Designing a minibinder against kistomin

Kistomin is a zinc metalloproteinase from the venom of the Malayan pit viper, Calloselasma rhodostoma. Our site is its catalytic cleft, with a strand along one edge, a histidine-bearing helix beneath and loops around the rim.

Here is the target sequence: QQQESPQAKVYLVIVADKSMVDKHNGNIKKIEEQGHQMVNTMNECYRPMGIIIIMAGIECWTTNDFFEVKSSAKETLYSFAKWRVEDLSKRKPHNDAQFLTNKDFDGNTVGLAFVGGICNEKYCAGVVQDHTKVPLLMAITMGHEIGHNLGMEHDEANCKCKACVMAPEVNNNPTKKFSDCSRNYYQKFLKDRKPECLFKKP

And here is our starting binder, 69 residues long: GADKYRRPNYRFRIRREGGRPILIIIFYNDDGDEPLERHELDIDPEDVKGLSEVELEEFMIRKTMEFMQ

Backbone model:
């Protein structure tokens, strides 16, 4: 007889900056469509983990950014996390926020997130560069950062999956699943940190 | 604790010269901030005819991976 575990829920807000709005010539509907498509695809990866991503909102910065978006992914992540605490957290219920930008981060970086930050008021955040037009790859990129927030580290050679979501580099032929390593990281995170916000409505 | 997610050390785009598609591939150093090699590949126009933006990017990815073999 199957024993059910409670399903974890990530209530996600995607925040698209001015550079994303400019890329689409002000047509924020394109960004909203992308966001919904990414969530649908991320859920193909997340549902077998007992996790569902729920779109809690998409915010587009149509006129001005609320902070300077820098080519340093680290500086941008900290600015976004600070803004989230000071602004977004006071007006929109969520337990994870992902910043989507057209800014070209330094070097080859396309994403950065706090590991194990979900359910932490300061660190439930990641930043994602819109680095490709391939929808699957963008969904994997954001899913990768949310995976970090859920306590997952990068896959290593012994994980027996080179192209899974937590691979350390973008793979242009990705596998839409998490490795056993990712599953083990997540289970340890649940045990050690007891992230209760995943099992409540925000 | 933040781990960087990285793309490969190359970029690609397609350019058309008199209707002739050319795939440009640029390889960068390990840090991803200095271009080291530039390659231009002639593309059969029939291979890209009628492709959407997404399909064209997928095509470029495939050709780049073939080139790297």
């Amino acid at each position: 007889q199957q024993q059910e575990s409670p399903q974890a829920k990530v209530y996600l807000v995607i925040v698209a900056d001015k550079s994303m709005v400019d890329k689409h010539n002000g047509n924020i509907k394109k960004i909203e469509e992308q966001g919904h498509q990414m969530v649908n695809t991320m859920n193909e990866c997340y549902r077998p983990m007992g996790i569902i991503i729920i779109m809690a909102g998409i915010e587009c910065w149509t006129t001005n950014d609320f902070f300077e978006v820098k080519s340093s992914a680290k500086e941008t992540l900290y600015s976004f996390a600070k803004w989230r605490v000071e602004d977004l957290s006071k007006r929109k219920p969520h337990n994870d926020a992902q910043f989507l930008t057209n800014k070209d981060f330094d070097g080859n970086t396309v994403g950065l997130a706090f590991v194990g930050g979900i359910c932490n008021e300061k660190y439930c955040a990641g930043v994602v560069q819109d680095h490709t037009k391939v929808p699957l790859l963008m969904a994997i990129t954001m899913g990768h950062e949310i995976g970090h927030n859920l306590g997952m580290e990068h896959d290593e050679a012994n994980c027996k999956c080179k192209a899974c979501v937590m691979a350390p580099e973008v793979n242009n032929n990705p596998t839409k699943k998490f490795s056993d390593c990712s599953r083990n990281y997540y289970q340890k995170f649940l045990k050690d940190r007891k992230p209760e916000c995943l099992f409540k409505k925000p | 604790g933040a781990d960087k997610y990285r793309r490969p050390n190359y970029r690609f785009r397609i350019r058309r010269e008199g209707g002739r598609p050319i795939l440009i591939i640029i390889f960068y150093n390990d840090d991803g901030d200095e271009p080291l090699e530039r390659h231009e590949l002639d593309i059969d126009p029939e291979d890209v005819k009628g492709l959407s933006e997404v399909e064209l990017e997928e095509f470029m990815i495939r050709k780049t991976m073939e080139f790297m073999q």

All the structures and binding effects we discuss come from computation, and none from measurement. Any residue numbered above 69 belongs to kistomin.

The binder's first strand lies in the cleft. Its Tyr5 makes backbone hydrogen bonds with target Val110 and Gly111, and nestles among Thr141, His144, Pro168, Glu169 and Val170. Binder Arg7 forms a salt bridge with Asp104, while the binder's helix rests against the stretch from Thr132 to Pro135. Each variant is built on the best design so far, the incumbent, and judged against it.

We begin with Asp3→Tyr, Tyr5→Phe and Met65→Ala, which together make for a worse predicted binder. Asp3 lies against target His148 and His154, near the like charge of Glu153. Tyrosine hydrogen-bonds to that glutamate but gives up the packing on His148. Phe5 keeps the contacts of Tyr5, and Ala65, in the helix, loses a faint touch on Asn172 and Asn173. Binder Ala2 and Lys4 also come away from Leu112, so the strand may be less well seated. We keep the starting design.

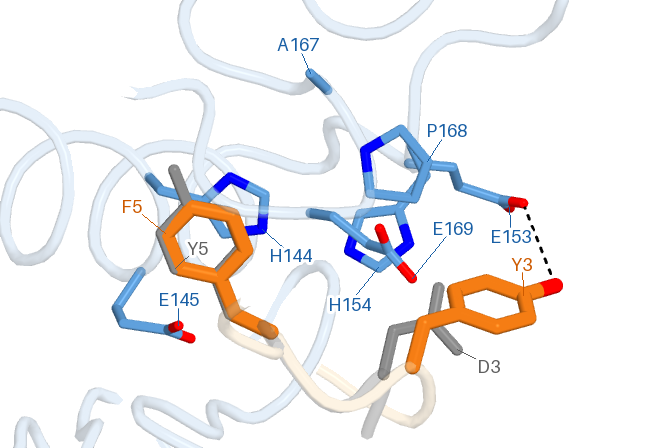
Tyr5→Phe and Asp3→Tyr, with old side chains gray, new ones orange and target residues, including His144, Glu153 and His154, blue. Each close-up shows one of several predicted models, with close polar atoms joined by dashes; the text goes by what most predictions agree on, which may be fewer bonds.

After Asp3→Glu alone, predicted affinity stands above the incumbent's. This strand residue still touches target His148, but now leans on Val115 instead of His154 and makes a backbone hydrogen bond with Ala113. The charge is unchanged, so the extra methylene may simply let the acid sit more comfortably at this end of the cleft. This becomes the incumbent.

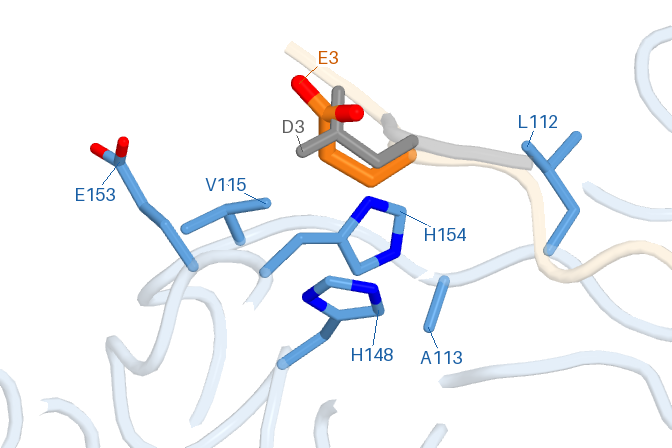
Asp3→Glu beside target Ala113, Val115, His148 and Glu153.

When Glu3→Tyr, Lys4→Asp and Gly32→Asp enter the incumbent, modelled binding is greatly weakened. Tyr3 hydrogen-bonds to target Glu153 but loses the backbone bond to Ala113. Its neighbour Asp4 trades the lysine's contacts with Leu112 and His154 for Thr109, and loop residue 32 stops grazing Gly107 and Asn108. Poorer strand pairing is a plausible cause, though we cannot separate the mutations. None is kept.

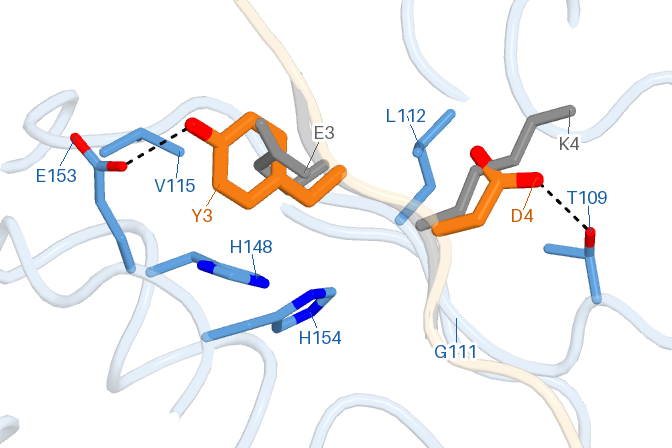
Glu3→Tyr and Lys4→Asp with target Thr109, Leu112, His148 and Glu153.

Where Tyr5→Gln, Arg11→His and Val54→Trp are made, predicted affinity falls sharply, and the binder can no longer be placed reliably. We can only consider what is removed: the ring in the cleft, the arginine that reaches target Asp104 and Gly107, and a small helix side chain against Pro135. Any of these might matter, and the incumbent stays.

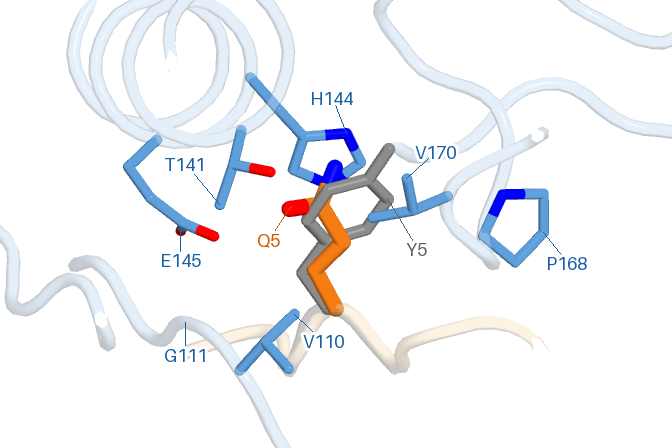
Tyr5→Gln among target Val110, Thr141, His144 and Val170.

When Tyr5→Phe is introduced by itself, the modelled complex is about as tight as before. Phenylalanine makes the same backbone bonds to target Val110 and Gly111 and fills the same pocket. The hydroxyl therefore seems dispensable, which suggests that our first variant suffered from its other mutations. With nothing gained, Tyr5 remains.

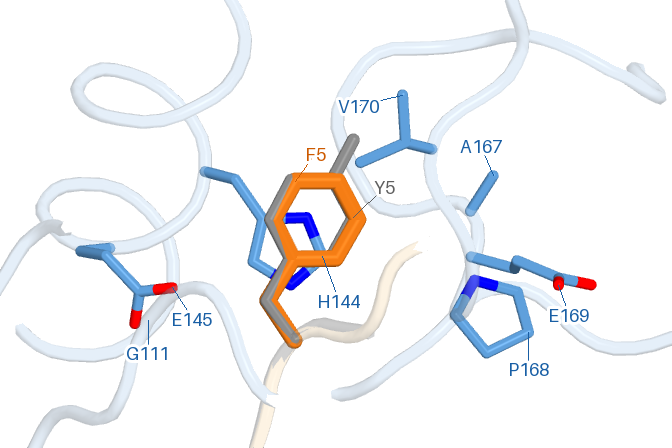
Tyr5→Phe among target Gly111, His144, Pro168 and Val170.

Against kistomin, Glu3→Met, Arg11→His and Glu58→Val make for a far worse predicted binder, with no dependable bound structure. In the incumbent, Glu3 lies against target Val115 and His148, Arg11 pairs with Asp104, and Glu58 touches Val134. Histidine is shorter than arginine and mostly neutral, so it would probably lose that salt bridge, but we have not seen it alone. We discard all three.

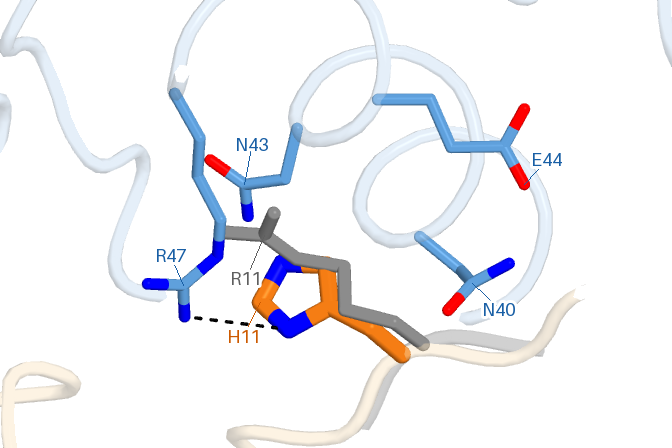
Arg11→His with target Asn40, Asn43, Glu44 and Arg47.

After Arg7→Thr, computed affinity stands far below the incumbent's, and the binder's position becomes uncertain. Here a single mutation is responsible. Arg7, in the loop after the first strand, forms a salt bridge with target Asp104, bonds to the backbone of Asn108, and lies along Asn108 and Val110. Threonine has neither the charge nor the reach, so we infer that the arginine is an anchor. It stays.

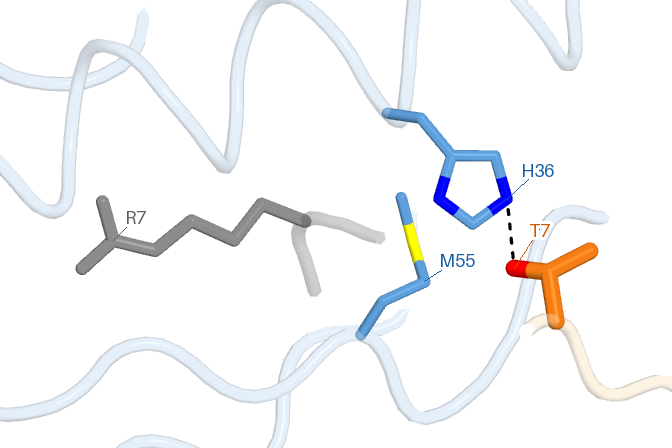
Arg7→Thr with target His36 and Met55.

When Ile14→Leu, Pro35→Glu and Thr64→Val enter the incumbent, predicted binding is slightly improved. They sit in the binder's second strand, a loop and the helix, and none keeps up a contact with kistomin before or after. The interface does not explain this small gain, which might come from the binder's own fold. All three are carried forward.

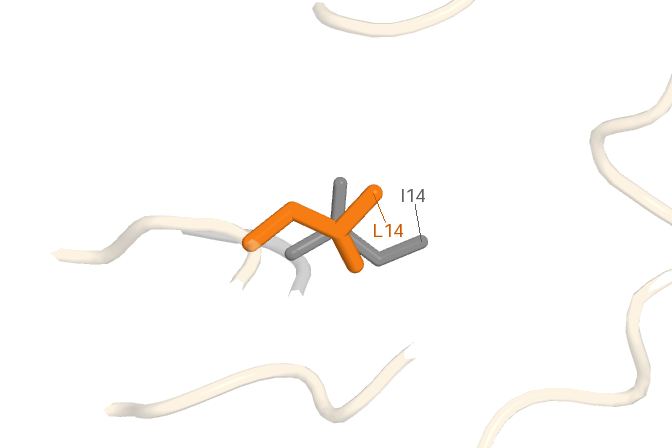
Ile14→Leu, with no target residue near enough to draw.

Where Glu3→Tyr, Glu58→Leu and Ile61→Met are made, expected affinity slips. On the helix, Leu58 still touches target Val134, and Met61 adds Leu137 to its contact with Asn172. On the strand, Tyr3 again gains a hydrogen bond to Glu153 and loses the one to Ala113, while binder Gly1 lets go of Val115, and Ala2 of Leu112 and Phe114. The bulky ring may be prying the strand's tip loose. The incumbent holds.

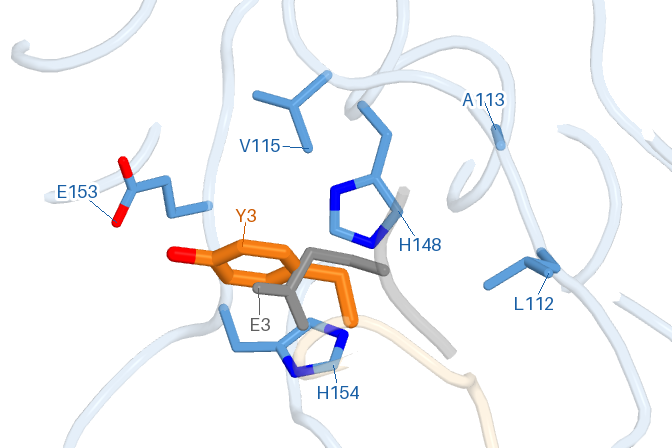
Glu3→Tyr beside target Ala113, Val115, His148 and Glu153.

When Tyr5→Lys, Arg6→Lys and Val54→His are introduced, the predicted complex is far weaker and has no trustworthy geometry. Binder Arg6 had a salt bridge with target Glu169, and Val54 rested on Pro135. Lys5 would bring a charge into a pocket that accepts neutral rings, which could be costly, although the other mutations may share the blame. We keep none.

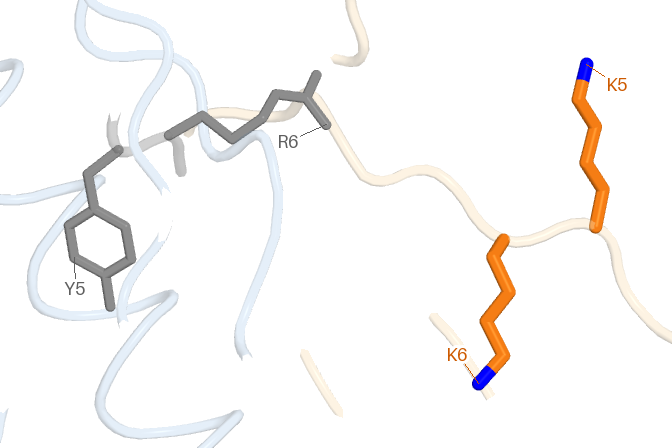
Tyr5→Lys and Arg6→Lys, with no target residue close enough to show.

Against the target, the reversal Glu3→Asp makes for a worse predicted binder. This time aspartate retains the contacts with target Ala113, Val115 and His148, and both acids lie near Glu153. The losses are elsewhere along the binder's strand: Ala2 leaves Phe114, Lys4 loses its backbone bond to His154, and Arg6 no longer presses on Glu169. Glutamate's advantage may thus lie in how it lets the whole strand settle. Glu3 stays.

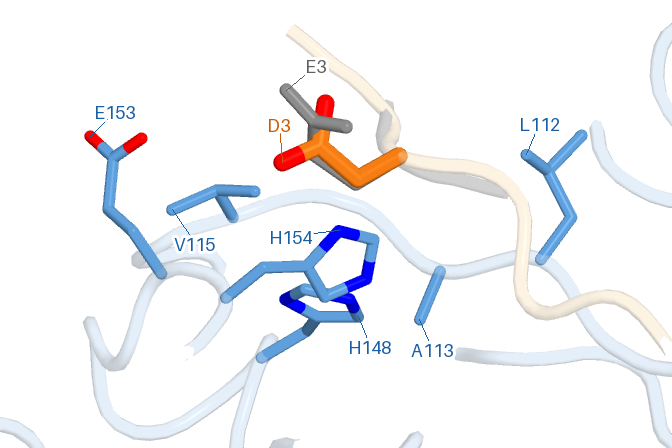
Glu3→Asp beside target Ala113, Val115, His148 and Glu153.

After Ile61→Ser, modelled affinity stands below the incumbent's. Isoleucine on the binder's helix rests against target Asn172, and serine hydrogen-bonds to it instead. Meanwhile, binder Tyr10 loses its own bond to Asn172, and Pro8 comes off Glu169. The new hydrogen bond apparently does not repay the lost bulk and the disturbed neighbours, so we retain Ile61.

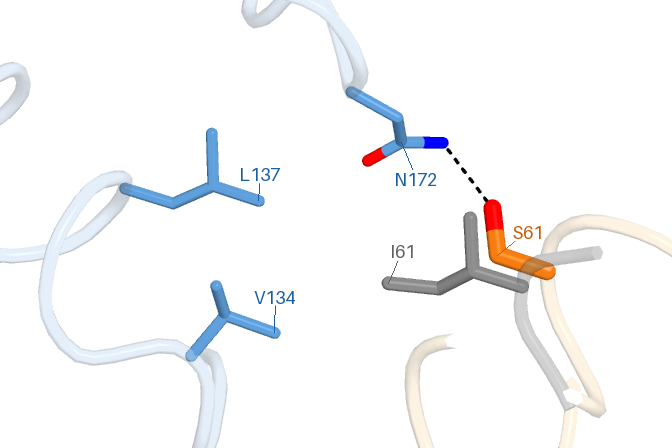
Ile61→Ser near target Val134, Leu137 and Asn172.

When Asp30→Glu, Arg38→Glu and Met68→Leu enter the incumbent, computed binding is improved. Loop residue 30 only brushes target Asn108 in either form, and the other two, in the fourth strand and the helix, have no lasting contact with kistomin. The binder becomes more negative, and its internal packing may change, but the contacts offer no explanation. This is our new incumbent.

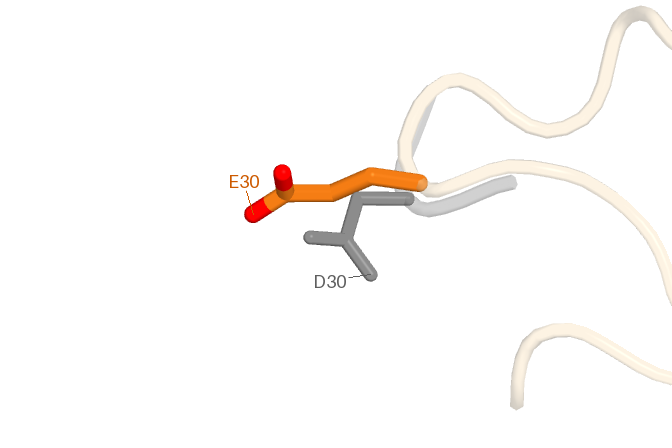
Asp30→Glu, with no target residue near enough to draw.

Where Gly1→Phe, Arg6→Asn and Pro8→Lys are made, predicted affinity drops steeply, and no clear binding mode emerges. In the incumbent, Gly1 and Arg6 pair backbone to backbone with target Val115 and Val170 respectively, and Pro8 sits against Glu169. Replacing a glycine and a proline alters which shapes the chain prefers, perhaps upsetting both ends of the strand. The variant is set aside.

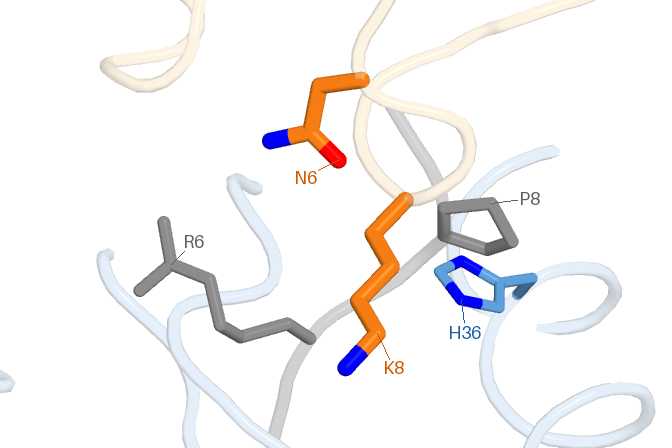
Arg6→Asn and Pro8→Lys with target His36.

Against kistomin, Tyr5→Ala, Arg6→His and Val54→Gln make for a much poorer predicted binder, whose placement is unreliable. Alanine would leave the space between target Thr141, His144 and Val170 largely empty. That is a tempting explanation, but the side chains that met Asn108 and Pro135 change too. The incumbent is unchanged.

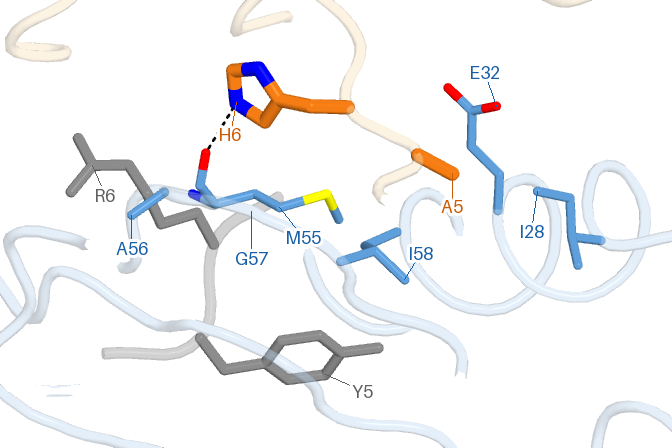
Tyr5→Ala and Arg6→His with target Ile28, Glu32, Met55 and Ile58.

After Glu3→Tyr, Glu30→Asp and Glu58→Leu, expected affinity stands far below the incumbent's, without a credible complex to inspect. Binder Glu30 and Glu58 only graze the target beforehand, whereas Glu3 engages Ala113, Val115 and His148. Suspicion falls on the tyrosine, though this variant also undoes part of an earlier successful set. We leave it behind.

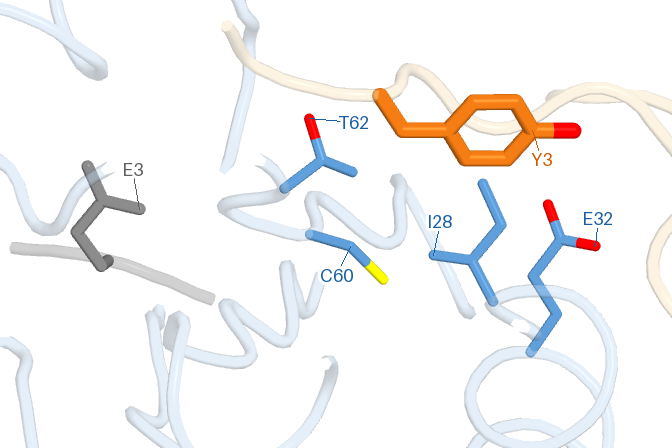
Glu3→Tyr with target Ile28, Glu32, Cys60 and Thr62.

When Ile26→Thr enters the incumbent, predicted binding is slightly improved. Threonine is smaller and more polar, yet keeps the branched shape that suits the binder's third strand. Neither residue has a persistent contact with kistomin, so any benefit is presumably indirect. We carry Thr26 forward.

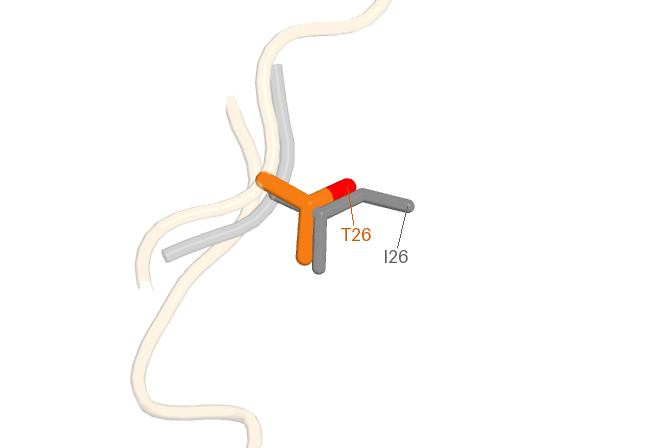
Ile26→Thr, with no target residue close enough to show.

Where Tyr5→Thr is made, the binder's modelled affinity slips. Threonine preserves the backbone bonds to target Val110 and Gly111, and adds hydrogen bonds to His144 and Glu145. But it no longer reaches Thr141, Pro168, Glu169 or Val170. Since phenylalanine is tolerated here, filling the pocket seems worth more than adding polar contacts. Tyr5 stays.

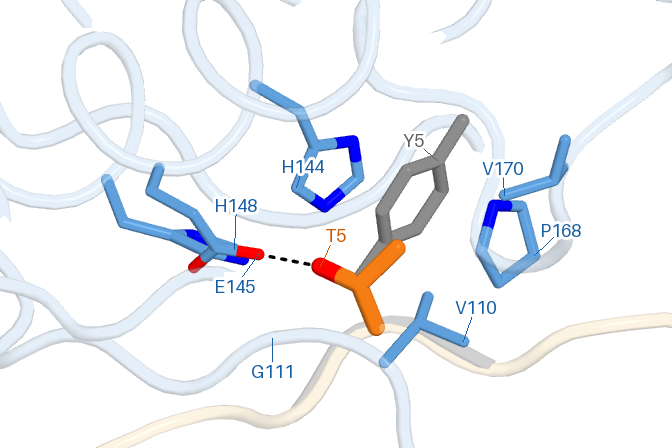
Tyr5→Thr among target Val110, His144, Glu145 and Val170.

When Glu3→Tyr, Tyr10→Leu and Asp33→Glu are introduced, the computed complex is far weaker, and its arrangement is in doubt. Leucine cannot supply the side-chain hydrogen bond that binder Tyr10 offers target Asn172, and Tyr3 may again disturb the pairing with Ala113. Loop residue Asp33 had only skimmed Gly107. We cannot apportion the loss, and adopt none of these.

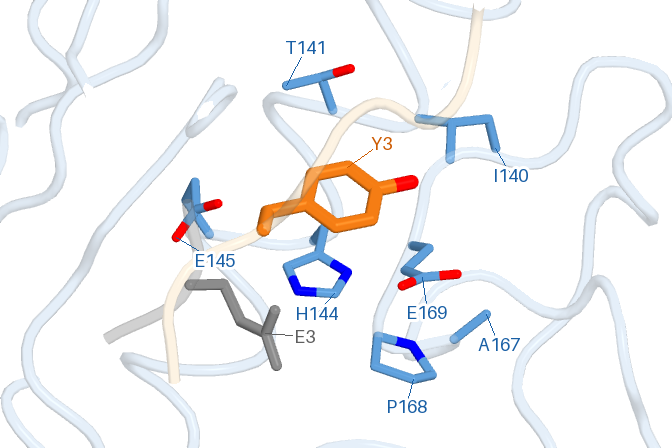
Glu3→Tyr with target Thr141, His144, Glu145 and Pro168.

The best design overall therefore carries Asp3→Glu, Ile14→Leu, Ile26→Thr, Asp30→Glu, Pro35→Glu, Arg38→Glu, Thr64→Val and Met68→Leu. It is predicted to bind far better than the start, with a confidently modelled interface.

Here is its sequence: GAEKYRRPNYRFRLRREGGRPILIITFYNEDGDEELEEHELDIDPEDVKGLSEVELEEFMIRKVMEFLQ

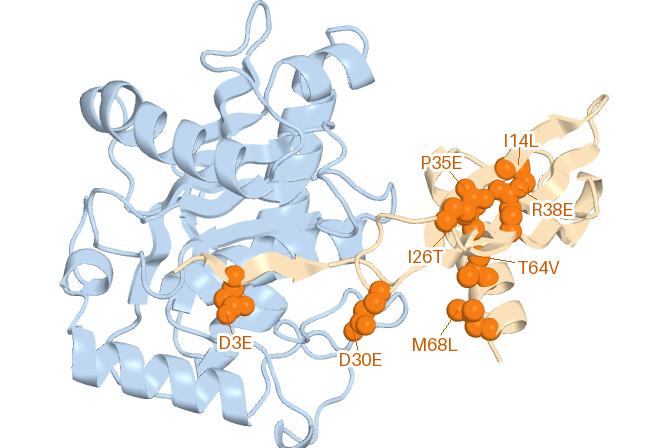
The whole final complex, with kistomin pale blue, the binder pale orange and side chains that differ from the start as orange spheres.

So what does kistomin want? The predictions favor a strand laid through the cleft, its backbone bonded to target Val110, Gly111, Ala113 and Val115 on one side and Val170 on the other. At binder position 3 they favor glutamate over aspartate. At position 5 they favor an aromatic ring, either tyrosine or phenylalanine, and at position 7 an arginine that reaches Asp104. On the helix, position 61 does better with isoleucine against Asn172 than with a small polar serine.

Binder Arg6, Tyr10, Arg11 and Val54 also look worth preserving, although they change only in combinations. Positions away from the interface can bring further predicted gains, for reasons the contacts leave open.

The predictions argue against shrinking the ring at position 5 or giving up the long, positive side chain at position 7. They also cast doubt on tyrosine at position 3, since every variant containing it loses ground, though always alongside other mutations. And at positions 5 and 61 alike, they favor keeping good packing over trading it for new hydrogen bonds.